Nanobody design against a family IB HAD hydrolase

The binder covers a largely helical surface of a family IB HAD hydrolase from Candida/Metschnikowiaceae. Aromatic and aliphatic side chains are mixed with polar ones along these helices, and neighbouring loops add charges of both signs. All structures and outcomes here come from prediction, and none has been measured.

Target sequence: MAQAARTARVVVMDWDETITKRDTTALVAQTAYRCKSGLTDFSHYTKIYMDAYNMYLAKWLERNNLEQEIEFQRGLKEVEMTLISAIERDGLFKGLTKGDLAESANAVEIQPGFVEFVKKIQNESPLYILSVNWSRTLIEAALQRAGVTGITVLANELEFHGNVSTGHFESDIDIRTGCDKIVELRKIKEKHGLAVIYVGDSSGDVLPIIEADTGVVIEGGRATKYIEALGYTVDNVENKTGIVPGIYGASWKQLLHLW

Starting nanobody sequence: QLQLQESGPGLVKPSETLSLTCTVSGGSISDSDYVWSWIRQPPGKGLEWIGHIINGRSTDYNPSLENRVTISVDTSKNQFSLKLSSVTAADTAVYYCARGNELSPPGSLDDYRGQGTLVTVSS

Predicted starting complex, target first:
């Protein structure tokens, strides 16, 4: 009883640059260009996104508390949806198959130590990926290719009729910002009634890292400066003998060792 | 670990050209999957995007500055540079270089941003 309670935790992990070495959203976009012809140049979408983001960013001086970070993340949804609407209007993904997206997963590179971590803990802890990525299909294919099973993937997805994309995104899943991530994180915690560990890397992970019972900024991640600017401490794990409540920087190997 | 460091003169005279260099270490400027950006923050104002370059693919500039801006890459030195011509006092700001991802998280420019360097335009 007491031993099981001490090890019974839910692990929720960001995907891009937390589990993967590189951002993989571009691989989703590139699938269209590999499989289709006559498309508007890829830079068209980059410009739409960067223009909207830069206009939004210009409204902000600084974020020094949790409330300001929440407001900032909430407003980013409109920026994300500007790009998504353009993609849907153009039908960029229309006609792609699940197989086309799964093929693009061959280019995904996994962070060292992740697979070993999952294999050690998957029989003890529920595992989730919580991602703003555009393709749950791509994520699941990359996990299968890495020999990883037993992770629930919460991410955006293309709408398919049968095996073929309509060019739209599913309306039932809508994870675009750090605010959306904390909504999903709370649902996960409520579902299991267990302590939650969240692992992430970047500014989009700031809110779920703070919300979790144990927040982890993965080694090489850049979220630490934002978390500290909000008044929280990010500790290191060099002298720790276990995973306890708080916010930490750690590699996958260090997390495995501390388990 | 990726590090970006701005360098260049901190004082520029009106009508001259502001010239800054960003030195990248722990990563490669040649990686065409990344967006290499210049942004600035005038005193008491929000961040203003100046422009970006994707090595070997494209360059894009803020329309309000595009007639005065050039961004370029030197792959042999792992650097990218900003030139802003015909400066005025309005160009006084802290200048940052940054790395971003093309279509994913908007905060990546904040995540992989240099320390910044103050450039004052003054007689």
């Amino acid at each position: 009883m007491a031993q099981a309670a001490r090890t019974a935790r839910v692990v929720v992990m960001d995907w891009d640059e937390t589990i993967t070495k590189r951002d993989t959203t571009a691989l989703v976009a590139q699938t269209a260009y590999r499989c289709k012809s006559g498309l508007t140049d890829f830079s068209h979408y980059t410009k739409i996104y960067m223009d909207a983001y830069n206009m939004y960013l210009a409204k902000w001086l600084e974020r020094n508390n949790l409330e300001q970070e929440i407001e900032f993340q909430r407003g980013l949804k409109e920026v994300e949806m500007t790009l998504i609407s353009a993609i849907e209007r153009d039908g960029l993904f229309k006609g792609l198959t699940k197989g086309d997206l799964a093929e693009s997963a061959n280019a995904v590179e996994i962070q060292p130590g992740f697979v070993e971590f999952v294999k050690k803990i998957q029989n003890e802890s529920p595992l989730y990926i919580l991602s703003v990525n555009w393709s749950r299909t791509l994520i699941e294919a990359a996990l299968q290719r890495a020999g990883v099973t037993g992770i629930t993937v919460l991410a955006n997805e293309l709408e398919f009729h049968g095996n073929v994309s309509t060019g739209h995104f599913e309306s039932d899943i809508d994870i675009r910002t750090g605010c959306d991530k904390i909504v999903e994180l709370r649902k996960i915690k409520e579902k299991h009634g267990l302590a939650v560990i969240y692992v992430g890397d970047s500014s989009g992970d700031v809110l779920p890292i703070i919300e979790a019972d144990t927040g982890v900024v993965i080694e090489g991640g850049r979220a630490t400066k934002y978390i500290e600017a909000l008044g929280y401490t990010v500790d290191n794990v060099e002298n720790k003998t276990g995973i306890v409540p708080g916010i930490y920087g750690a590699s996958w190997k260090q997390l495995l060792h501390l388990w | 670990q990726l590090q970006l460091q701005e360098s260049g003169p901190g004082l520029v005279k009106p009508s001259e050209t502001l010239s800054l260099t960003c030195t990248v270490s722990g990563g490669s400027i040649s990686d065409s999957d990344y967006v290499w950006s210049w942004i600035r923050q005038p005193p008491g104002k929000g961040l203003e995007w100046i422009g970006h370059i994707i090595n070997g693919r494209s360059t894009d500039y803020n329309p309000s500055l595009e007639n005065r801006v050039t961004i370029s890459v030197d792959t042999s030195k792992n650097q990218f540079s900003l030139k802003l011509s015909s400066v005025t006092a309005a160009d006084t700001a802290v200048y940052y270089c940054a790395r971003g991802n093309e279509l994913s998280p908007p905060g990546s420019l904040d995540d992989y941003r240099g320390q910044g360097t103050l450039v004052t335009v003054s007689s």

Residues are numbered sequentially along each chain, without an antibody scheme. At the start, CDR3 makes most of the contacts, CDR1 pairs two aspartates with target Arg22, and CDR2 and the framework lie along the helix bearing target Met50 and Asn54. Each round mutates the parent, the best design so far, and is compared with it.

Round 1 makes Glu102Lys + Asp110Ile in CDR3, and predicted binding is far weaker. In the parent, Glu102 hydrogen-bonds to target Thr46, while Asp110 rests on target Tyr226 and bonds through its backbone to that residue and Lys225. The mutant cannot be placed reliably on the target, so its contacts are unknown and neither mutation can be blamed alone.

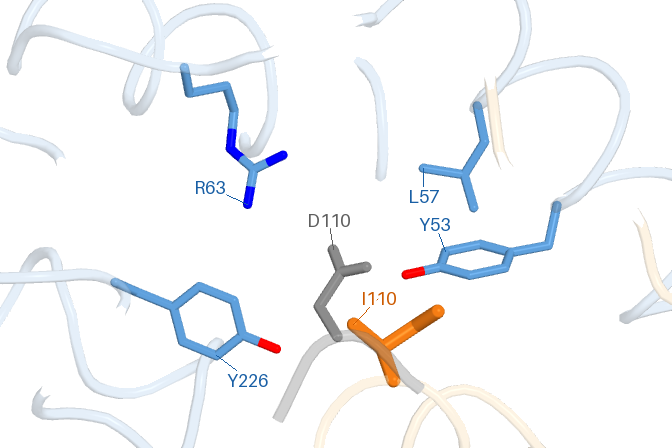
Asp110Ile near target Tyr53, Leu57, Arg63 and Tyr226, with the old side chain gray, the new one orange and target residues blue. The close-ups each come from a single predicted structure, whose polar contacts are dashed; only those that persist from model to model count as bonds in the text.

Round 2, Glu102Leu + Leu103Tyr, improves the modelled interface greatly. Leu102 lies against target Ser43 and Thr46 and bonds to the threonine through its backbone. Position 103 keeps target Phe42 but trades Tyr45, Leu83 and Trp134 for Thr25, Ala26 and Ala29, small residues that plausibly leave room for a flat ring. Elsewhere, binder Asp33 gains a hydrogen bond to target Gln30, and binder Asp60 loses its salt bridge to target Lys47. The credit belongs to the pair, and both mutations enter the parent.

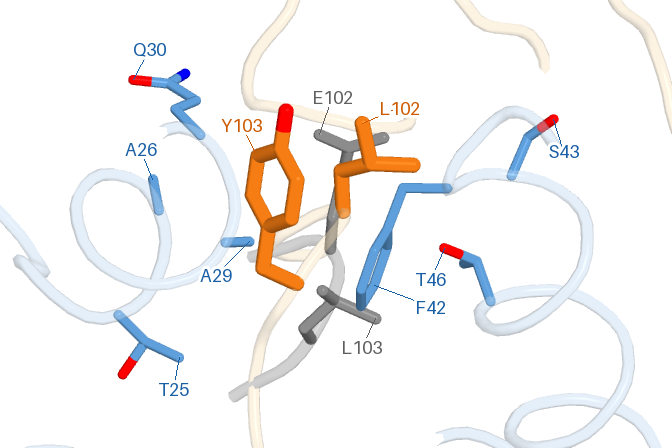
Glu102Leu + Leu103Tyr with target Thr25, Ala26, Ala29, Phe42, Ser43 and Thr46.

In round 3, Val35Leu in CDR1 leaves predicted binding about the same. Either side chain only grazes target Thr46, so the extra carbon seems to find little to cover. Binder Asp60 regains its salt bridge and binder Asp110 bonds to target Tyr53, without net benefit. The parent keeps valine.

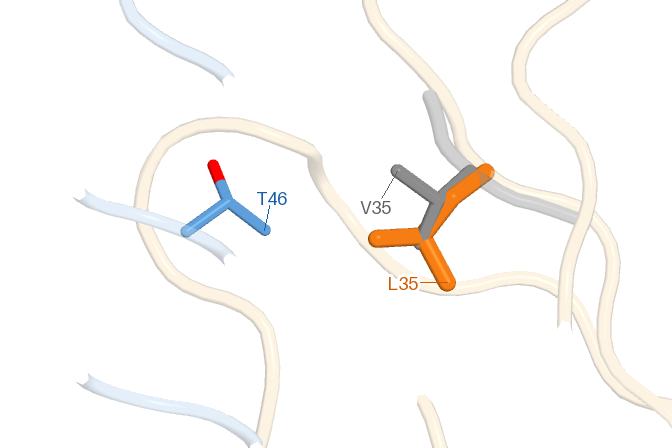
Val35Leu beside target Thr46.

Round 4 tries Asn101Gly + Tyr103Phe, which the calculation strongly disfavors. Asn101 hydrogen-bonds to target Asp23, whereas glycine merely brushes target Met50. Phe103 leaves target Thr25 and Ala26 and reaches Tyr45, Leu83 and Trp134, much as the original leucine does. The lost bond, a more flexible backbone or the shifted ring could each be responsible. Both mutations are dropped.

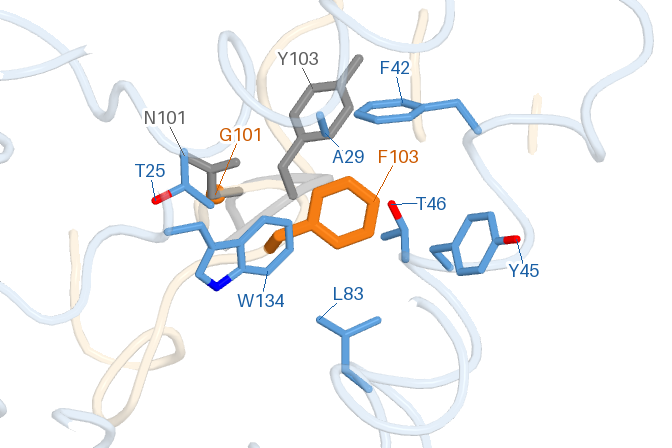
Asn101Gly + Tyr103Phe with target Thr25, Ala29, Phe42, Tyr45, Leu83 and Trp134.

With Asp33Ser + Leu102Arg in round 5, the modelled interface deteriorates. Serine gives up the aspartate's salt bridge to target Arg22 and its hydrogen bond to target Gln30. Arg102 keeps the backbone bond to target Thr46 and pairs with target Asp41, but loses the leucine's packing against Ser43 and Thr46. The new charge pair apparently does not repay these losses, though the two mutations cannot be separated. The parent stands.

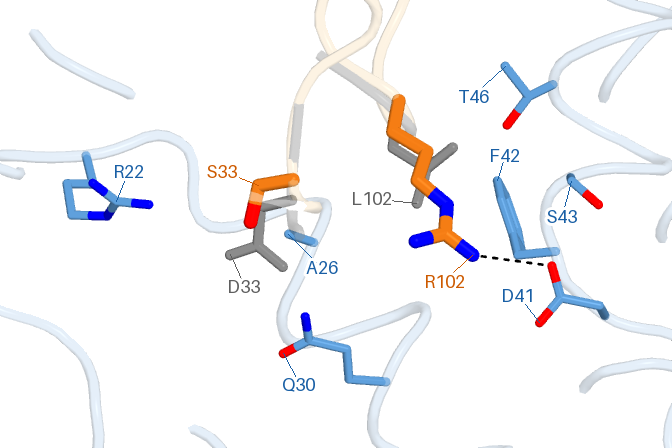
Asp33Ser + Leu102Arg with target Arg22, Gln30, Asp41, Ser43 and Thr46.

Round 6 makes Asp110Tyr, and predicted binding is stronger. The aspartate sits against target Tyr226, whereas the tyrosine lies along target Tyr53, Asn54 and Leu57 and hydrogen-bonds to Asn54. A ring with a polar tip appears well matched to this helix face, where an amide sits among hydrophobic side chains. Binder Val35 and His52 also settle against target Met50, and the salt bridge to target Lys47 returns. Tyr110 is carried forward.

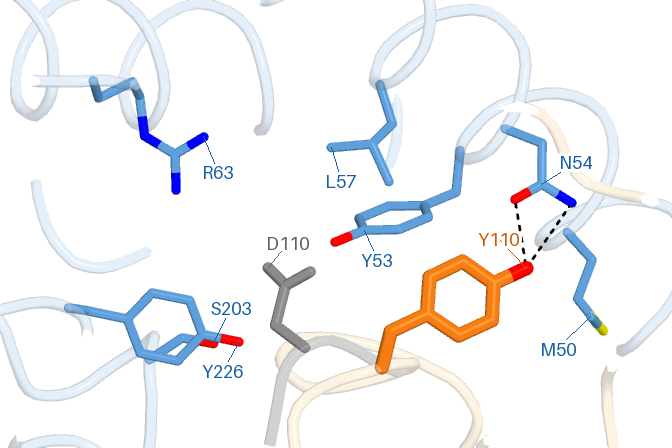
Asp110Tyr with target Met50, Tyr53, Asn54, Leu57 and Tyr226.

Pro105Ala, in round 7, is predicted to be tolerated, with no gain. Proline touches target Thr46, Tyr49 and Leu83, while alanine hardly reaches Tyr49. The contacts do not explain why losing this packing costs so little. Proline stays.

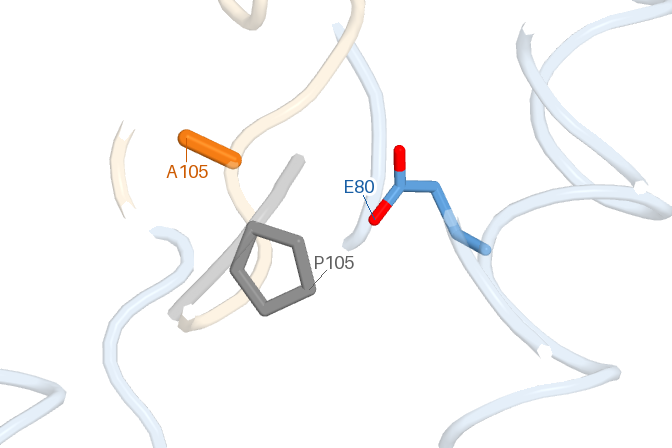
Pro105Ala near target Glu80, with the old binder laid onto the new pose.

Round 8 combines Asn101His + Asp111Glu and is level with the parent by the score. Histidine stays against target Asp23 and adds Ala26. Glu111 keeps the hydrogen bonds to target Ser203 and gains a salt bridge to target Arg222, but no longer bonds to Tyr226. Binder Gly107 also loses its backbone bonds to target Tyr49 and Glu80. Gains and losses may cancel, and neither mutation is kept.

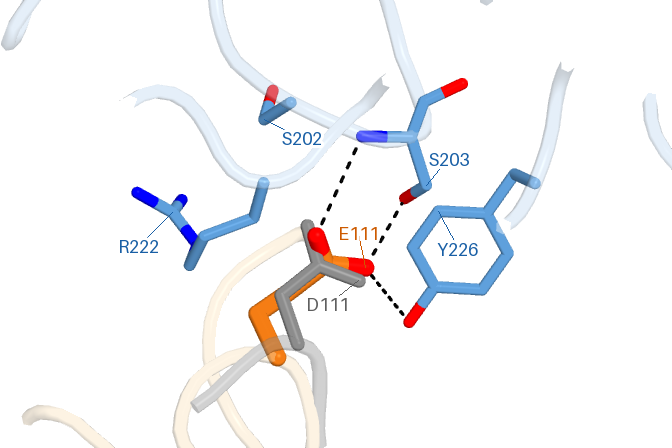
Asp111Glu with target Ser202, Ser203, Arg222 and Tyr226.

In round 9, Leu102Ile makes no appreciable difference to predicted binding. Both isomers rest on target Thr46 and bond to it through the backbone, which suggests that branching matters little here. The parent retains leucine.

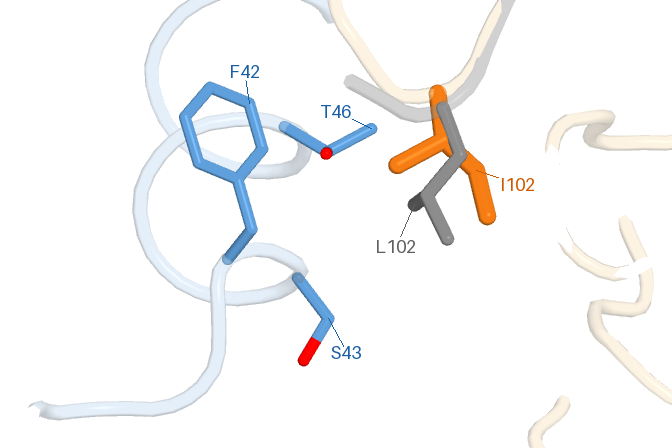
Leu102Ile with target Phe42, Ser43 and Thr46.

Round 10 introduces Pro106Leu + Gly107Trp, neither favored nor disfavored by the calculation. Pro106 only skims target Tyr49 and Glu80, and leucine reaches target Trp134 instead. Trp107 covers target Gln73, Val132, Ser203 and Gly204 and bonds to the backbone of Arg176, but the glycine's backbone bonds to target Tyr49, Glu80 and Ser203 disappear. So does a salt bridge between binder Arg99 and target Glu17. The added bulk may only offset these polar losses, and the parent is unchanged.

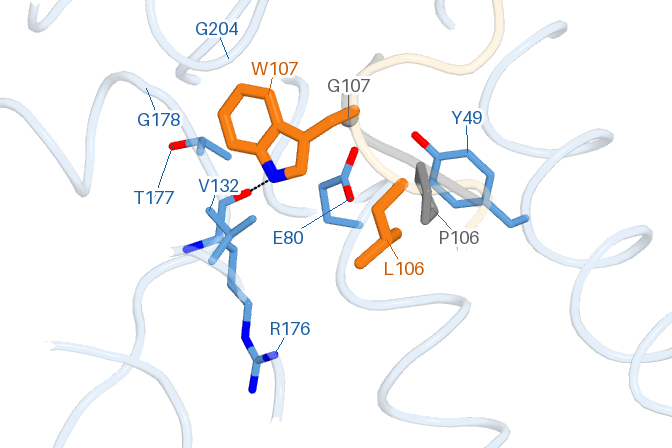
Pro106Leu + Gly107Trp with target Tyr49, Glu80, Val132, Arg176 and Gly204.

Round 11, Pro106Ser + Leu109Pro, is predicted to be advantageous. Where proline makes glancing contact, Ser106 sits against target Tyr49 and hydrogen-bonds to target Glu80, a natural partner for a hydroxyl. Pro109 covers target Met50 and Tyr53 as leucine does. Binder Arg57 gains a salt bridge to target Asp41 and binder Tyr103 reaches target Tyr33, while the CDR1 aspartates let go of target Arg22. Both mutations pass into the parent.

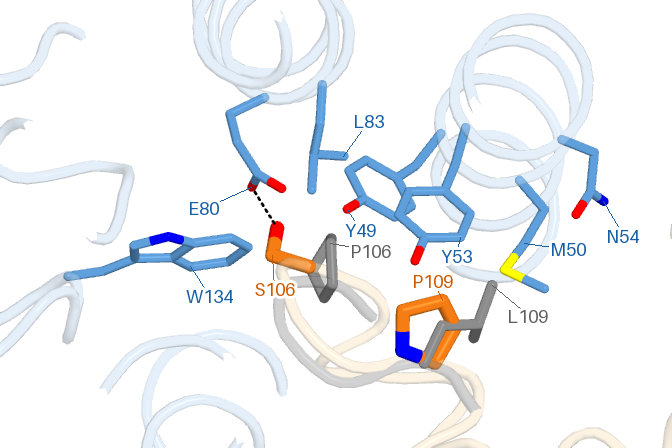
Pro106Ser + Leu109Pro with target Tyr49, Met50, Tyr53 and Glu80.

Round 12 makes the reversion Pro109Leu, and predicted binding is essentially unchanged. Either residue covers target Met50 and Tyr53. The CDR1 salt bridges to target Arg22 return as the one to target Asp41 goes. Because Ser106 does about as well with either residue at 109, the serine is the likely source of the previous gain. The parent keeps Pro109.

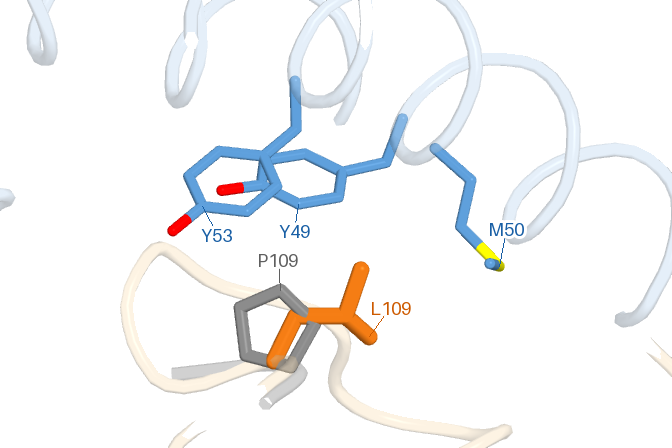
Pro109Leu with target Tyr49, Met50 and Tyr53.

Arg57Glu in CDR2, tried in round 13, is neutral by the score. The salt bridge to target Asp41 is lost and glutamate finds no lasting partner, although binder Gln41 gains a hydrogen bond to target Glu62. Tolerance of a charge reversal suggests that this bridge contributes little. Arginine remains.

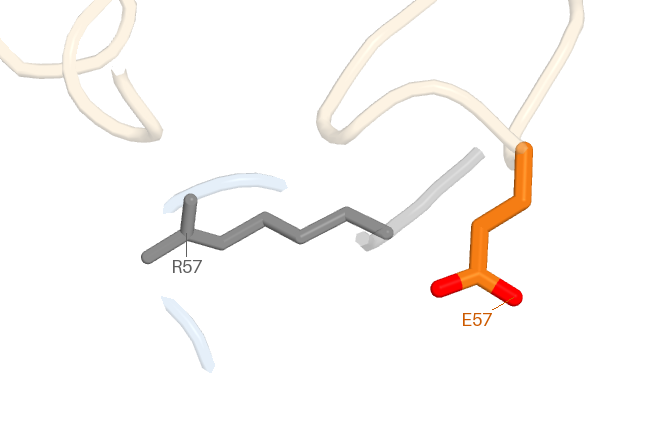
Arg57Glu with the old binder laid onto the new pose and no target residue close enough to draw.

Round 14 makes Tyr112His, and the modelled interface holds steady. Tyrosine hydrogen-bonds to target Glu17 and lies against both it and Arg222. Histidine bonds to both and still rests on the arginine, so either polar ring seems to serve. The mutation is not adopted.

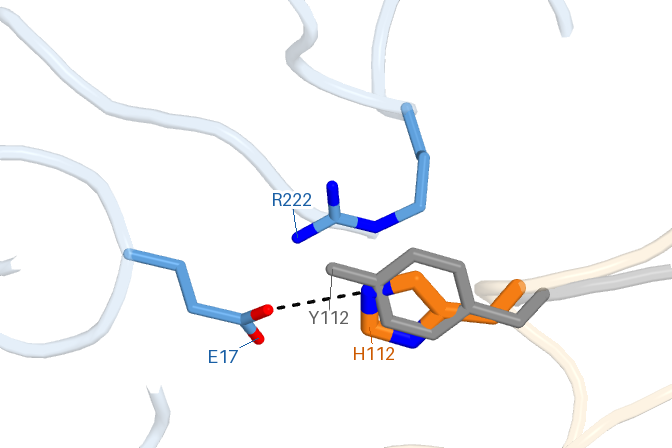
Tyr112His with target Glu17 and Arg222.

The best design overall comes from round 11. It carries Glu102Leu + Leu103Tyr + Pro106Ser + Leu109Pro + Asp110Tyr, its interface is confidently modelled, and its predicted binding is far stronger than that of the starting nanobody.

Final sequence: QLQLQESGPGLVKPSETLSLTCTVSGGSISDSDYVWSWIRQPPGKGLEWIGHIINGRSTDYNPSLENRVTISVDTSKNQFSLKLSSVTAADTAVYYCARGNLYSPSGSPYDYRGQGTLVTVSS

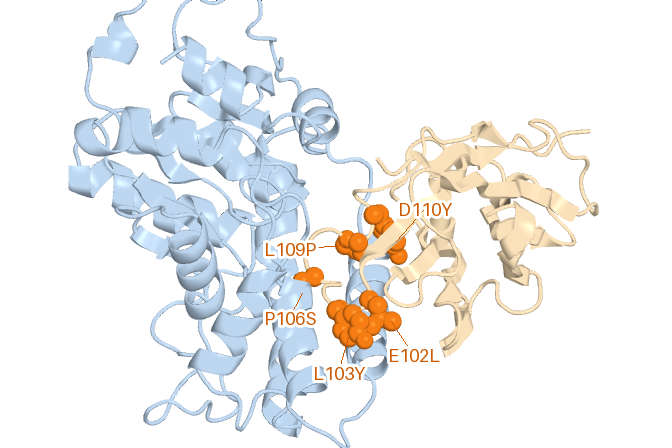
The whole final complex, with the target pale blue, the binder pale orange and the side chains that differ from the start as orange spheres.

The predictions favor an interface carried by CDR3. The largest gain comes with an aliphatic residue at binder position 102, beside target Thr46, together with tyrosine at 103 against target Ala26, Ala29 and Phe42. Leucine and isoleucine serve equally at 102. The calculation also favors tyrosine at 110 along target Tyr53, Asn54 and Leu57, and a small hydrogen-bond donor, serine, at 106 facing target Glu80. It accepts leucine or proline at 109 over target Met50, either acid at 111 near target Ser203, and tyrosine or histidine at 112.

The predictions argue against the combinations that put a positive charge at binder position 102, and against glycine at 101 together with phenylalanine at 103, although each warning rests on paired mutations. Extra bulk at 106 and 107 brings no net gain. Salt bridges from CDR1 and CDR2 to target Arg22, Asp41 and Lys47 come and go without tracking the outcome, so the predictions favor fitting CDR3 to the helices, with uncharged side chains and well-placed hydrogen bonds, over adding charge pairs around it.